A binder for this site had to cover a mixed surface, where greasy side chains lay among acidic groups and loop backbone able to form hydrogen bonds. The chemical problem was to bury the nonpolar parts without leaving the polar ones short of partners. The target was a cyclic nucleotide-binding domain-containing protein from Chloroflexota, possibly just one domain of it. All structures and effects described here were computed from models of the interface, and none was measured.

Target sequence: MLNLSQTTAVIQSIPWFLDLSHESMTRLAAIAEMVSLEPGVTIFHEGDQHPHLYLIFEGKVRLESFVPGRGSLPFSIAEAFDVVGWSSLTPVVRQMTCTAIVESSSKMLKFSAQSLMACCESDCFLGFVIMRRLANIVASRLLTHRLQLLEIISCHK

Starting binder sequence: NKYKKKMKKILKKVKKYKDSGKISSSFYKWVKAFFEELENSNFSDKDKEYIAKEFEKAFDKAVKEGKKGKNLNKLLKDVMIKMSDLYREIREKQ

A model of the two together, with the target as the first chain:
Amino acid sequence: MLNLSQTTAVIQSIPWFLDLSHESMTRLAAIAEMVSLEPGVTIFHEGDQHPHLYLIFEGKVRLESFVPGRGSLPFSIAEAFDVVGWSSLTPVVRQMTCTAIVESSSKMLKFSAQSLMACCESDCFLGFVIMRRLANIVASRLLTHRLQLLEIISCHK
Amino acid sequence: NKYKKKMKKILKKVKKYKDSGKISSSFYKWVKAFFEELENSNFSDKDKEYIAKEFEKAFDKAVKEGKKGKNLNKLLKDVMIKMSDLYREIREKQ
């Protein structure tokens, strides 16, 4: 487990946080846990009420969704500077929207959703940075799923 | 406009290295994110161009040293740190 100084250094290398003050990055680091996960580990299952999210800075995580009649199918790979478990921060969608399985040896920053939200509420610019990034993640997932849906529709016509 | 042309050239170069397998997809994603932050910054065009030039110098040096047998992944991590520090240094001068 990294100390606060080492965790702050990791956060400093992430482009999303380039405009954060040192104080804001230190506060974020204080609520972060560095985790190392081996291939094959399931981080969470689709449908879980999992109160954590993870920022990947090394490695790959396979994302899968259950398809009736087909089973659990991969639809994306999350890599460095992606987030898994984003729905832990959204009151409307409290369940994990996919299953996340470690595909290659990975290092991540783990956050309690409660602690991260409290941090965002007390430091509004940090909150803007975090929520902007989450909005981009959600938009990217929506586009991906919409394109996959359109492909399915075009194949049945 | 000099900055945007330099940025596009750099991104194309890094993508070519990523597509040929010489560098990781993760590093390429870092570079895209870095230049997105730079583009959205309130830095002058001169400062943005300077930062882009410094990135290209550091990247080209890292690739050259990697061809000589040094660990390219470690060298590129050093590039990420150097460029993050430069960005913040320029921000503090404003």
């Amino acid at each position: 487990m990294l100390n606060l100084s080492q965790t702050t250094a990791v956060i400093q290398s992430i482009p999303w946080f380039l405009d954060l003050s040192h104080e804001s990055m230190t506060r974020l680091a204080a609520i972060a846990e560095m985790v190392s996960l081996e291939p094959g580990v399931t981080i969470f299952h689709e449908g879980d009420q999992h109160p954590h999210l993870y920022l990947i800075f090394e490695g790959k995580v396979r994302l899968e969704s259950f398809v009736p009649g087909r089973g659990s199918l991969p639809f994306s790979i999350a890599e460095a500077f992606d987030v898994v478990g984003w729905s832990s921060l959204t009151p409307v969608v409290r369940q994990m929207t996919c299953t996340a399985i470690v595909e290659s040896s990975s290092k991540m920053l783990k956050f309690s959703a409660q602690s991260l939200m409290a941090c965002c509420e007390s430091d509004c610019f940090l909150g803007f940075v975090i929520m902007r990034r989450l909005a981009n993640i959600v938009a990217s997932r929506l586009l991906t799923h919409r394109l996959q849906l359109l492909e399915i529709i075009s194949c049945h016509k | 406009n000099k900055y945007k042309k330099k940025m596009k050239k750099i991104l194309k170069k890094v993508k070519k290295y990523k597509d040929s397998g010489k560098i990781s997809s993760s590093f390429y994603k870092w570079v895209k994110a870095f230049f997105e932050e730079l583009e959205n910054s309130n830095f002058s065009d001169k400062d943005k161009e300077y930062i882009a030039k410094e990135f290209e110098k550091a990247f080209d040096k890292a690739v050259k040293e990697g061809k000589k047998g040094k660990n390219l992944n470690k060298l590129l991590k050093d590039v990420m740190i150097k460029m993050s520090d430069l960005y913040r240094e320029i921000r503090e001068k404003q």

The starting binder, which served as the first lead, faced the target with its second and fourth helices. Both met the target's loop running from Ile14 to Leu20. Each design below was compared with the current lead, and edits always refer to binder residues.

Met80His/Asp85Asn was predicted to weaken binding. Neither original residue, both on helix 4, had a steady contact with the target. His80 packed on target Ser13 and hydrogen-bonded to its backbone, while Asn85 found no partner. The contacts did not explain the decline, and the edits were dropped.

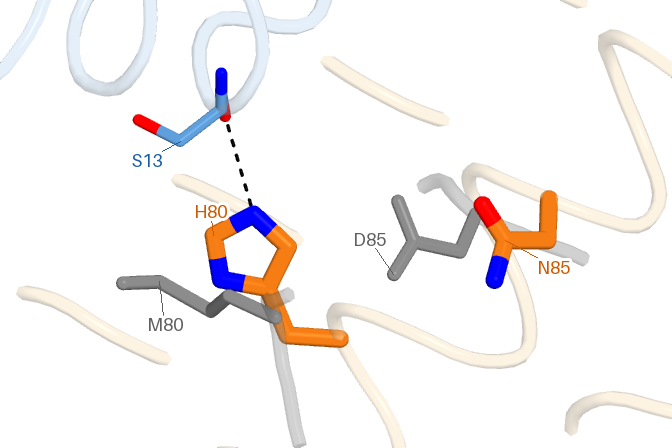
Met80His/Asp85Asn is shown near target Ser13, with old side chains in gray, new ones in orange and target residues in blue. Dashes in these pictures mark polar contacts in a single prediction; the text goes by what most predictions agree on, which may be fewer bonds.

Glu37Asp/Arg88Asn/Arg91Glu ranked far worse and was discarded. Glu37, on helix 2, had packed on target Pro15, Trp16 and Leu18. On helix 4, Arg88 had bonded to the target's Gln12 backbone and lain against Leu18 and Met25, while Arg91 had rested on target Asp19. The variant could not be placed with confidence. Shorter side chains and a new acid near Asp19 were plausible, though inseparable, causes.

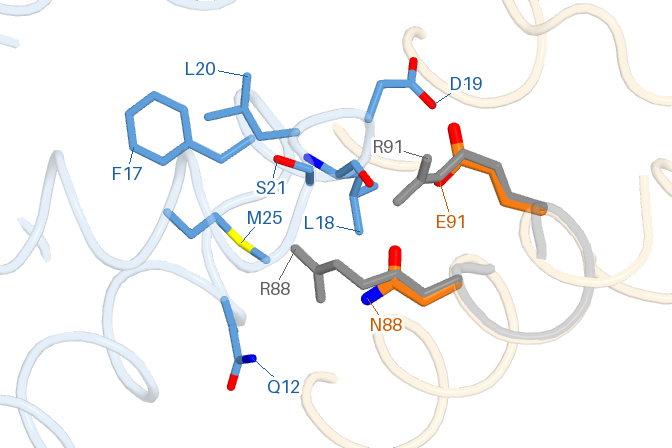
Arg88Asn/Arg91Glu is laid onto the earlier design's pose, near target Gln12, Leu18, Asp19 and Met25.

For Trp30Gln/Ala33Met, both on helix 2, the predicted effect was negative. Gln30 kept the tryptophan's bond to the target's Ser13 backbone and its packing on Pro15 and Phe81, and added a second bond to Ser13. Met33 reached target Phe81 as well as Pro15. Elsewhere, binder Lys29 gained contacts, but Ser25, Glu37 and Tyr87 each lost one. This mixed exchange pointed to no clear culprit, and the lead stood.

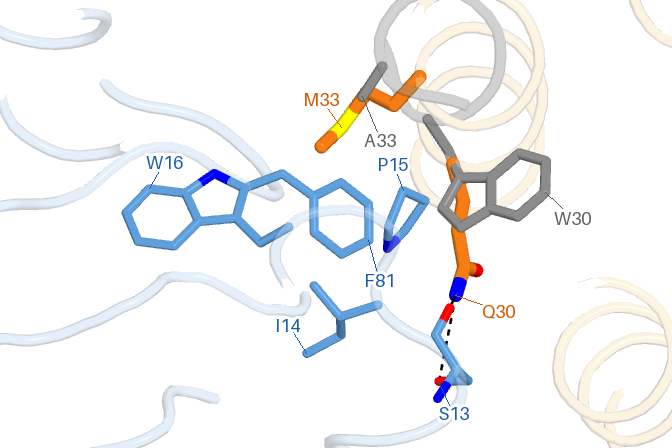
Trp30Gln/Ala33Met is shown with target Ser13, Pro15, Trp16 and Phe81.

Glu36Arg/Tyr87Lys was predicted to impair binding severely and was rejected. Glu36, on helix 2, had only grazed target Arg133, whereas Tyr87, on helix 4, had packed on target Leu18 and Asp19 and hydrogen-bonded to the latter. No reliable pose emerged. Losing the ring over Leu18 may have mattered, as may placing a positive charge near Arg133.

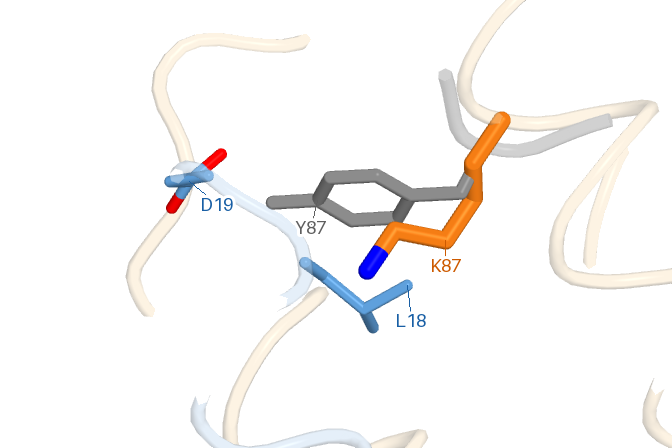
Tyr87Lys is laid onto the earlier design's pose beside target Leu18 and Asp19.

Phe34Ile/Glu37Pro ranked far below the current lead and went no further. Ile34 still packed on target Leu18, as the phenylalanine had, but Pro37 kept none of the glutamate's contacts with the target loop. Proline also lacks the backbone NH that a helix needs, so it may have distorted helix 2.

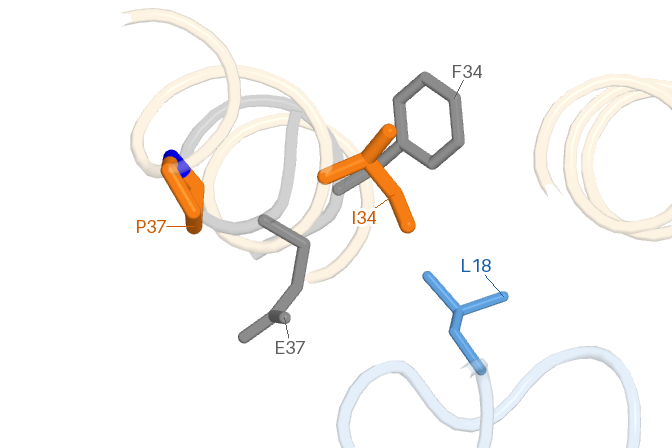
Phe34Ile/Glu37Pro is shown at target Leu18, with the old binder laid onto the new pose.

Ser25Asp/Phe34Arg/Arg91Lys was predicted to be very harmful and was set aside. Before the edits, Ser25 on helix 2 had bonded to target Glu79, Phe34 had covered Leu18 and Arg91 had touched Asp19. The model gave no trustworthy placement afterward. A charged arginine against the greasy Leu18 was a reasonable suspect, although it was not tested alone.

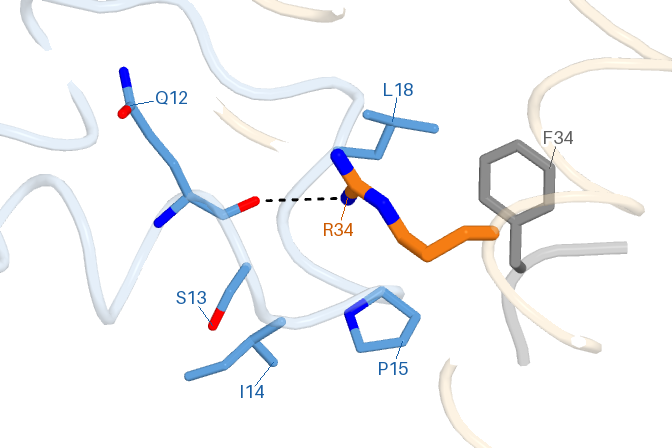
Phe34Arg is shown with target Gln12, Ser13, Ile14, Pro15 and Leu18.

With Trp30Phe/Ala33Ser/Glu36Gln, predicted binding weakened sharply, so the lead was unchanged. Phe30 still packed on target Pro15 and Phe81 but had no donor to replace the tryptophan's bond to the Ser13 backbone. Ser33 put a polar group against Pro15, and Gln36 lost the faint touch on target Arg133. The missing hydrogen bond may have contributed, since packing at position 30 survived.

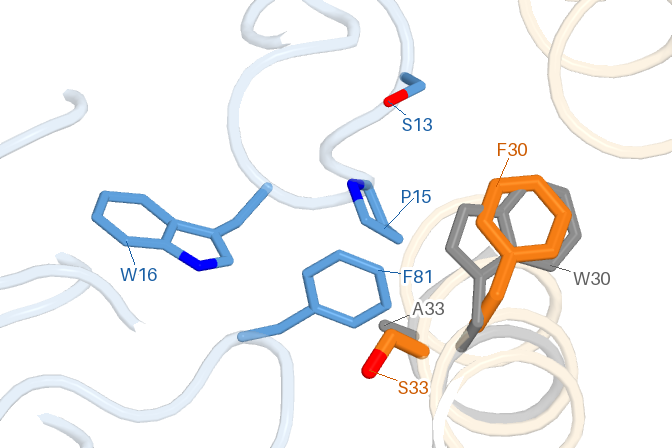
Trp30Phe/Ala33Ser is shown beside target Ser13, Pro15, Trp16 and Phe81.

Ser84Tyr/Arg88Val, on helix 4, ranked much worse and was not kept. Ser84 had barely met the target, and the tyrosine bonded to target Gln12 and packed on it and Leu18. Val88, however, made no steady contact. The new ring apparently could not replace the arginine's backbone bond and long reach, or was itself too bulky.

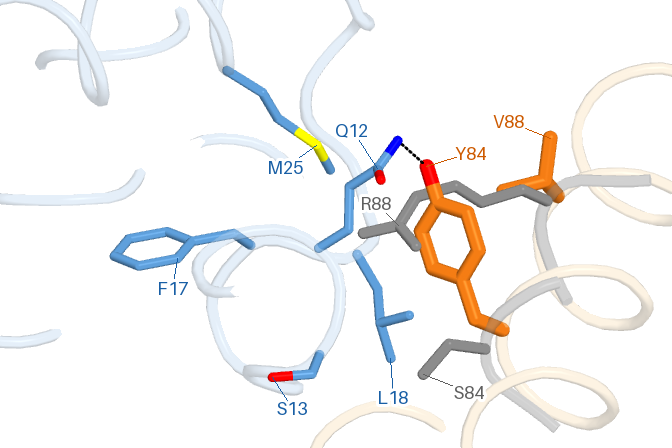
Ser84Tyr/Arg88Val is shown with target Gln12, Ser13, Leu18 and Met25.

The predicted effect of Lys77Gln/Arg88Glu was strongly negative, and the pair was abandoned. Gln77, on helix 4, gave up the lysine's salt bridge to target Glu58 and merely brushed Ser13. Glu88 only skimmed target Ser21 and His22, while binder Tyr87 lost its hold on target Asp19. A carboxylate cannot donate a hydrogen bond to a backbone carbonyl, which probably made it a poor substitute for Arg88.

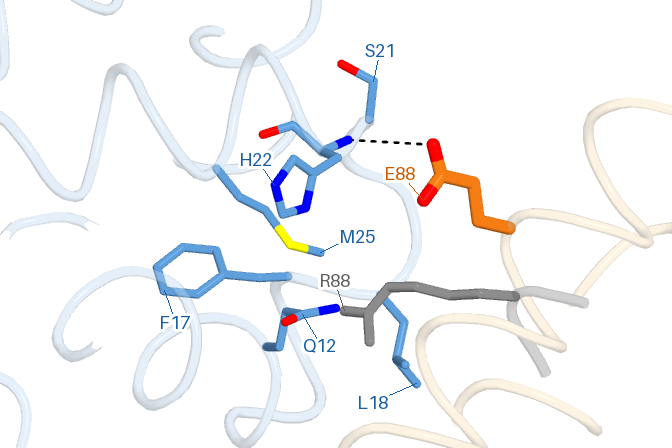
Arg88Glu is shown among target Gln12, Leu18, Ser21, His22 and Met25.

Lys77Arg/Tyr87Phe was predicted to weaken binding greatly and was not adopted. Arg77 preserved the salt bridge to target Glu58. Phe87 stayed on target Leu18 but, lacking the hydroxyl, lost both its bond to Asp19 and its packing there. That was the visible loss, though it did not clearly account for so large a fall.

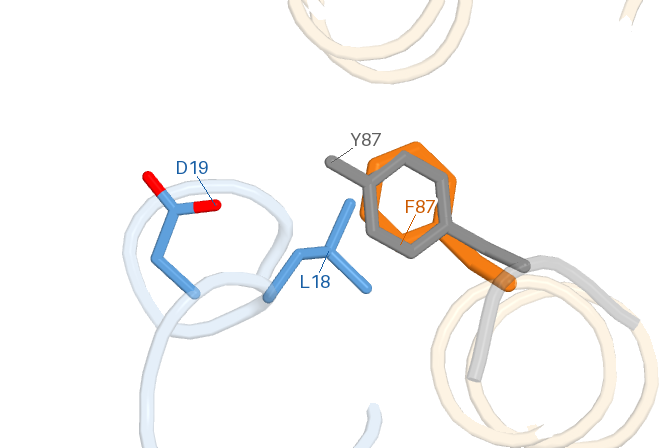
Tyr87Phe is shown next to target Leu18 and Asp19.

Ser24Thr/Lys77Phe was predicted to strengthen binding and became the current lead. Position 24, in a loop, made no steady contact before or after. Phe77 traded the salt bridge with target Glu58 for packing on Ala9, Val10 and Phe57, and binder Met80 and Ile81 gained packing nearby. Burying this nonpolar patch was probably worth more than an ion pair competing with water. Binder Tyr87 lost its contacts with target Asp19 here too, so they were evidently dispensable in this setting.

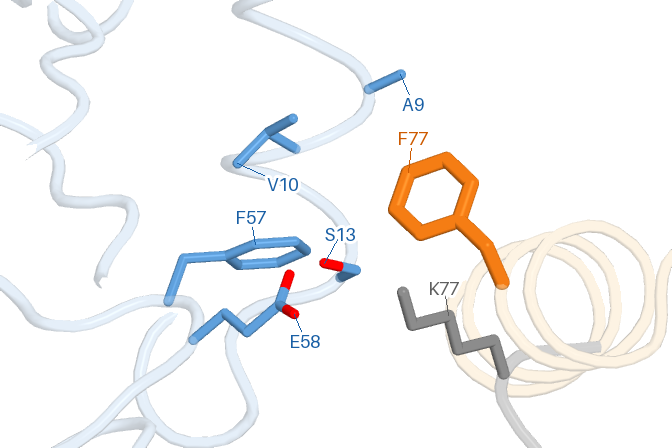
Lys77Phe is shown with target Ala9, Val10, Ser13, Phe57 and Glu58.

Ala33Met/Ile81Leu ranked better and was carried forward. Met33 extended the alanine's contact with target Pro15 to Phe81. Leu81, on helix 4, kept the isoleucine's packing on target Ala9 and Ser13 and added Gln12. Binder Lys29 and Glu37 also gained salt bridges, to target Asp82 and Arg133 respectively. Fuller packing by both helices was a likely reason, but neither edit could be credited alone.

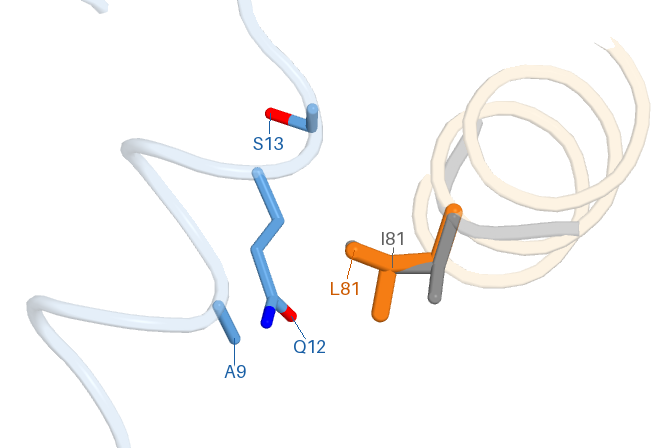
Ile81Leu is shown against target Ala9, Gln12 and Ser13.

Trp30Gln/Val31Ser/Asn73Ser was predicted to improve binding and replaced the current lead. Gln30 kept the bond to the target's Ser13 backbone, added another to Ser13 and stayed on Phe81, though it left Pro15. Positions 31 and 73 had no steady target contact in either form. Binder Met33 now reached target Trp16 and Phe34 reached Pro15, perhaps using room freed by the tryptophan, while Arg88 lost its bond to the target's Gln12 backbone. Gln30 and Met33 had ranked worse together in the starting binder, so their value seemed to depend on the accompanying edits.

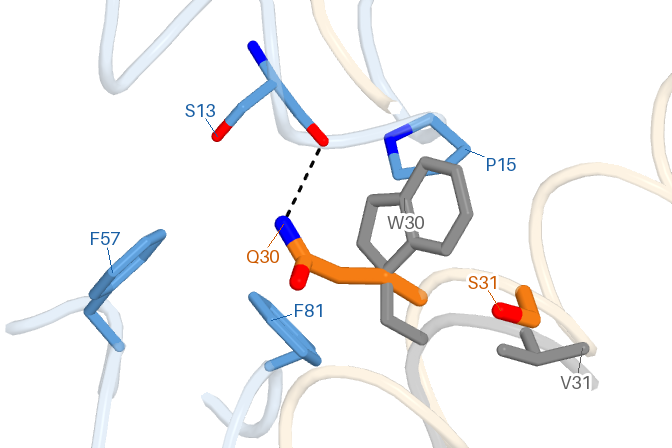
Trp30Gln/Val31Ser is shown near target Ser13, Pro15, Phe57 and Phe81.

Glu37Asp/Ser84Phe was predicted to be markedly harmful and was turned down. Asp37 kept the salt bridge to target Arg133 but no longer reached Pro15. Phe84 exchanged the serine's bond to the target's Gln12 backbone for packing on Ser13, Ile14, Pro15 and Leu18. Binder Met33 and Phe34 lost their newly gained contacts, suggesting that the ring may have crowded its neighbors.

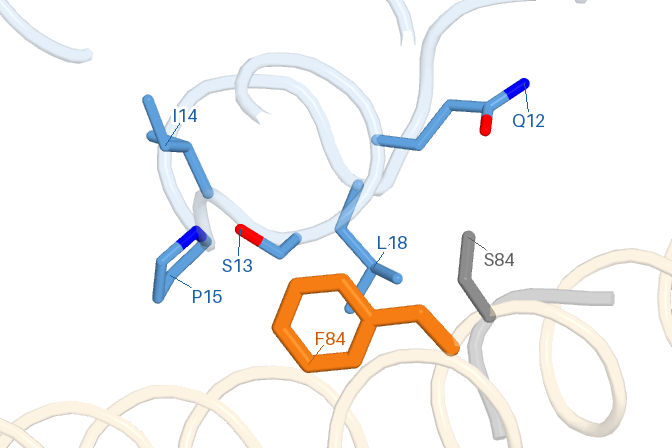
Ser84Phe is shown with target Gln12, Ser13, Ile14, Pro15 and Leu18.

Asn1Ser/Ser25Asp ranked about the same as the current lead, which was retained. Position 1 made no steady contact either way, and Ser25 had already lost its bond to target Glu79. Asp25 brought a like charge close to that glutamate, yet was predicted to be harmless, perhaps because water screened the pair.

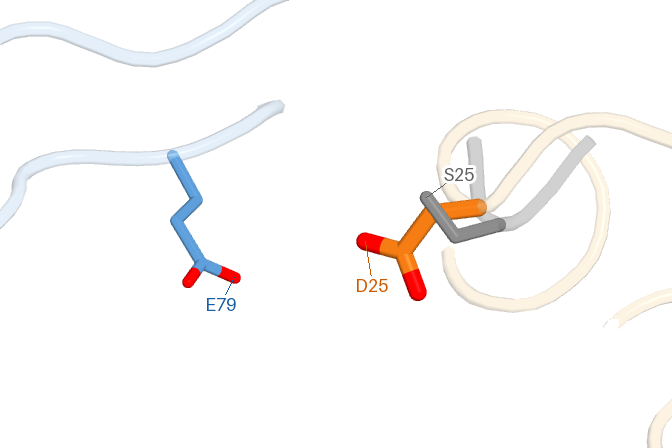
Ser25Asp is shown near target Glu79.

The best design overall carried Ser24Thr/Trp30Gln/Val31Ser/Ala33Met/Asn73Ser/Lys77Phe/Ile81Leu. It ranked far better than the start, and its interface was predicted with confidence.

Final binder sequence: NKYKKKMKKILKKVKKYKDSGKITSSFYKQSKMFFEELENSNFSDKDKEYIAKEFEKAFDKAVKEGKKGKNLSKLLFDVMLKMSDLYREIREKQ

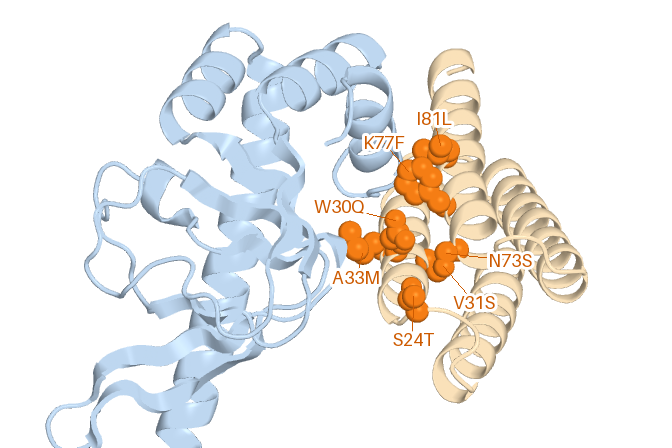
The final complex is shown with the target in pale blue, the binder in pale orange and the side chains that differ from the start as orange spheres.

The predictions favored nonpolar cover over two parts of this target, with the caution that every design combined several edits. Binder Phe77 and Leu81 lay on the patch around target Ala9, Val10 and Phe57. Binder Met33, Phe34 and Tyr87 together covered target Pro15, Trp16, Leu18 and Phe81. Around that packing, the models preferred a hydrogen-bond donor at binder position 30 for target Ser13, a small serine at 84 for the Gln12 backbone, and a full-length glutamate at 37 that could reach both Pro15 and Arg133. The arginines at binder positions 88 and 91 bonded to the target loop's backbone in the final model, with Arg91 also pairing with Asp19, and every design that replaced either ranked far worse. The predictions also argued against aromatic bulk at 84, aspartate or proline at 37, charged residues at 34 or 87, and dropping the Tyr87 hydroxyl, although the reason for that last result remained unclear.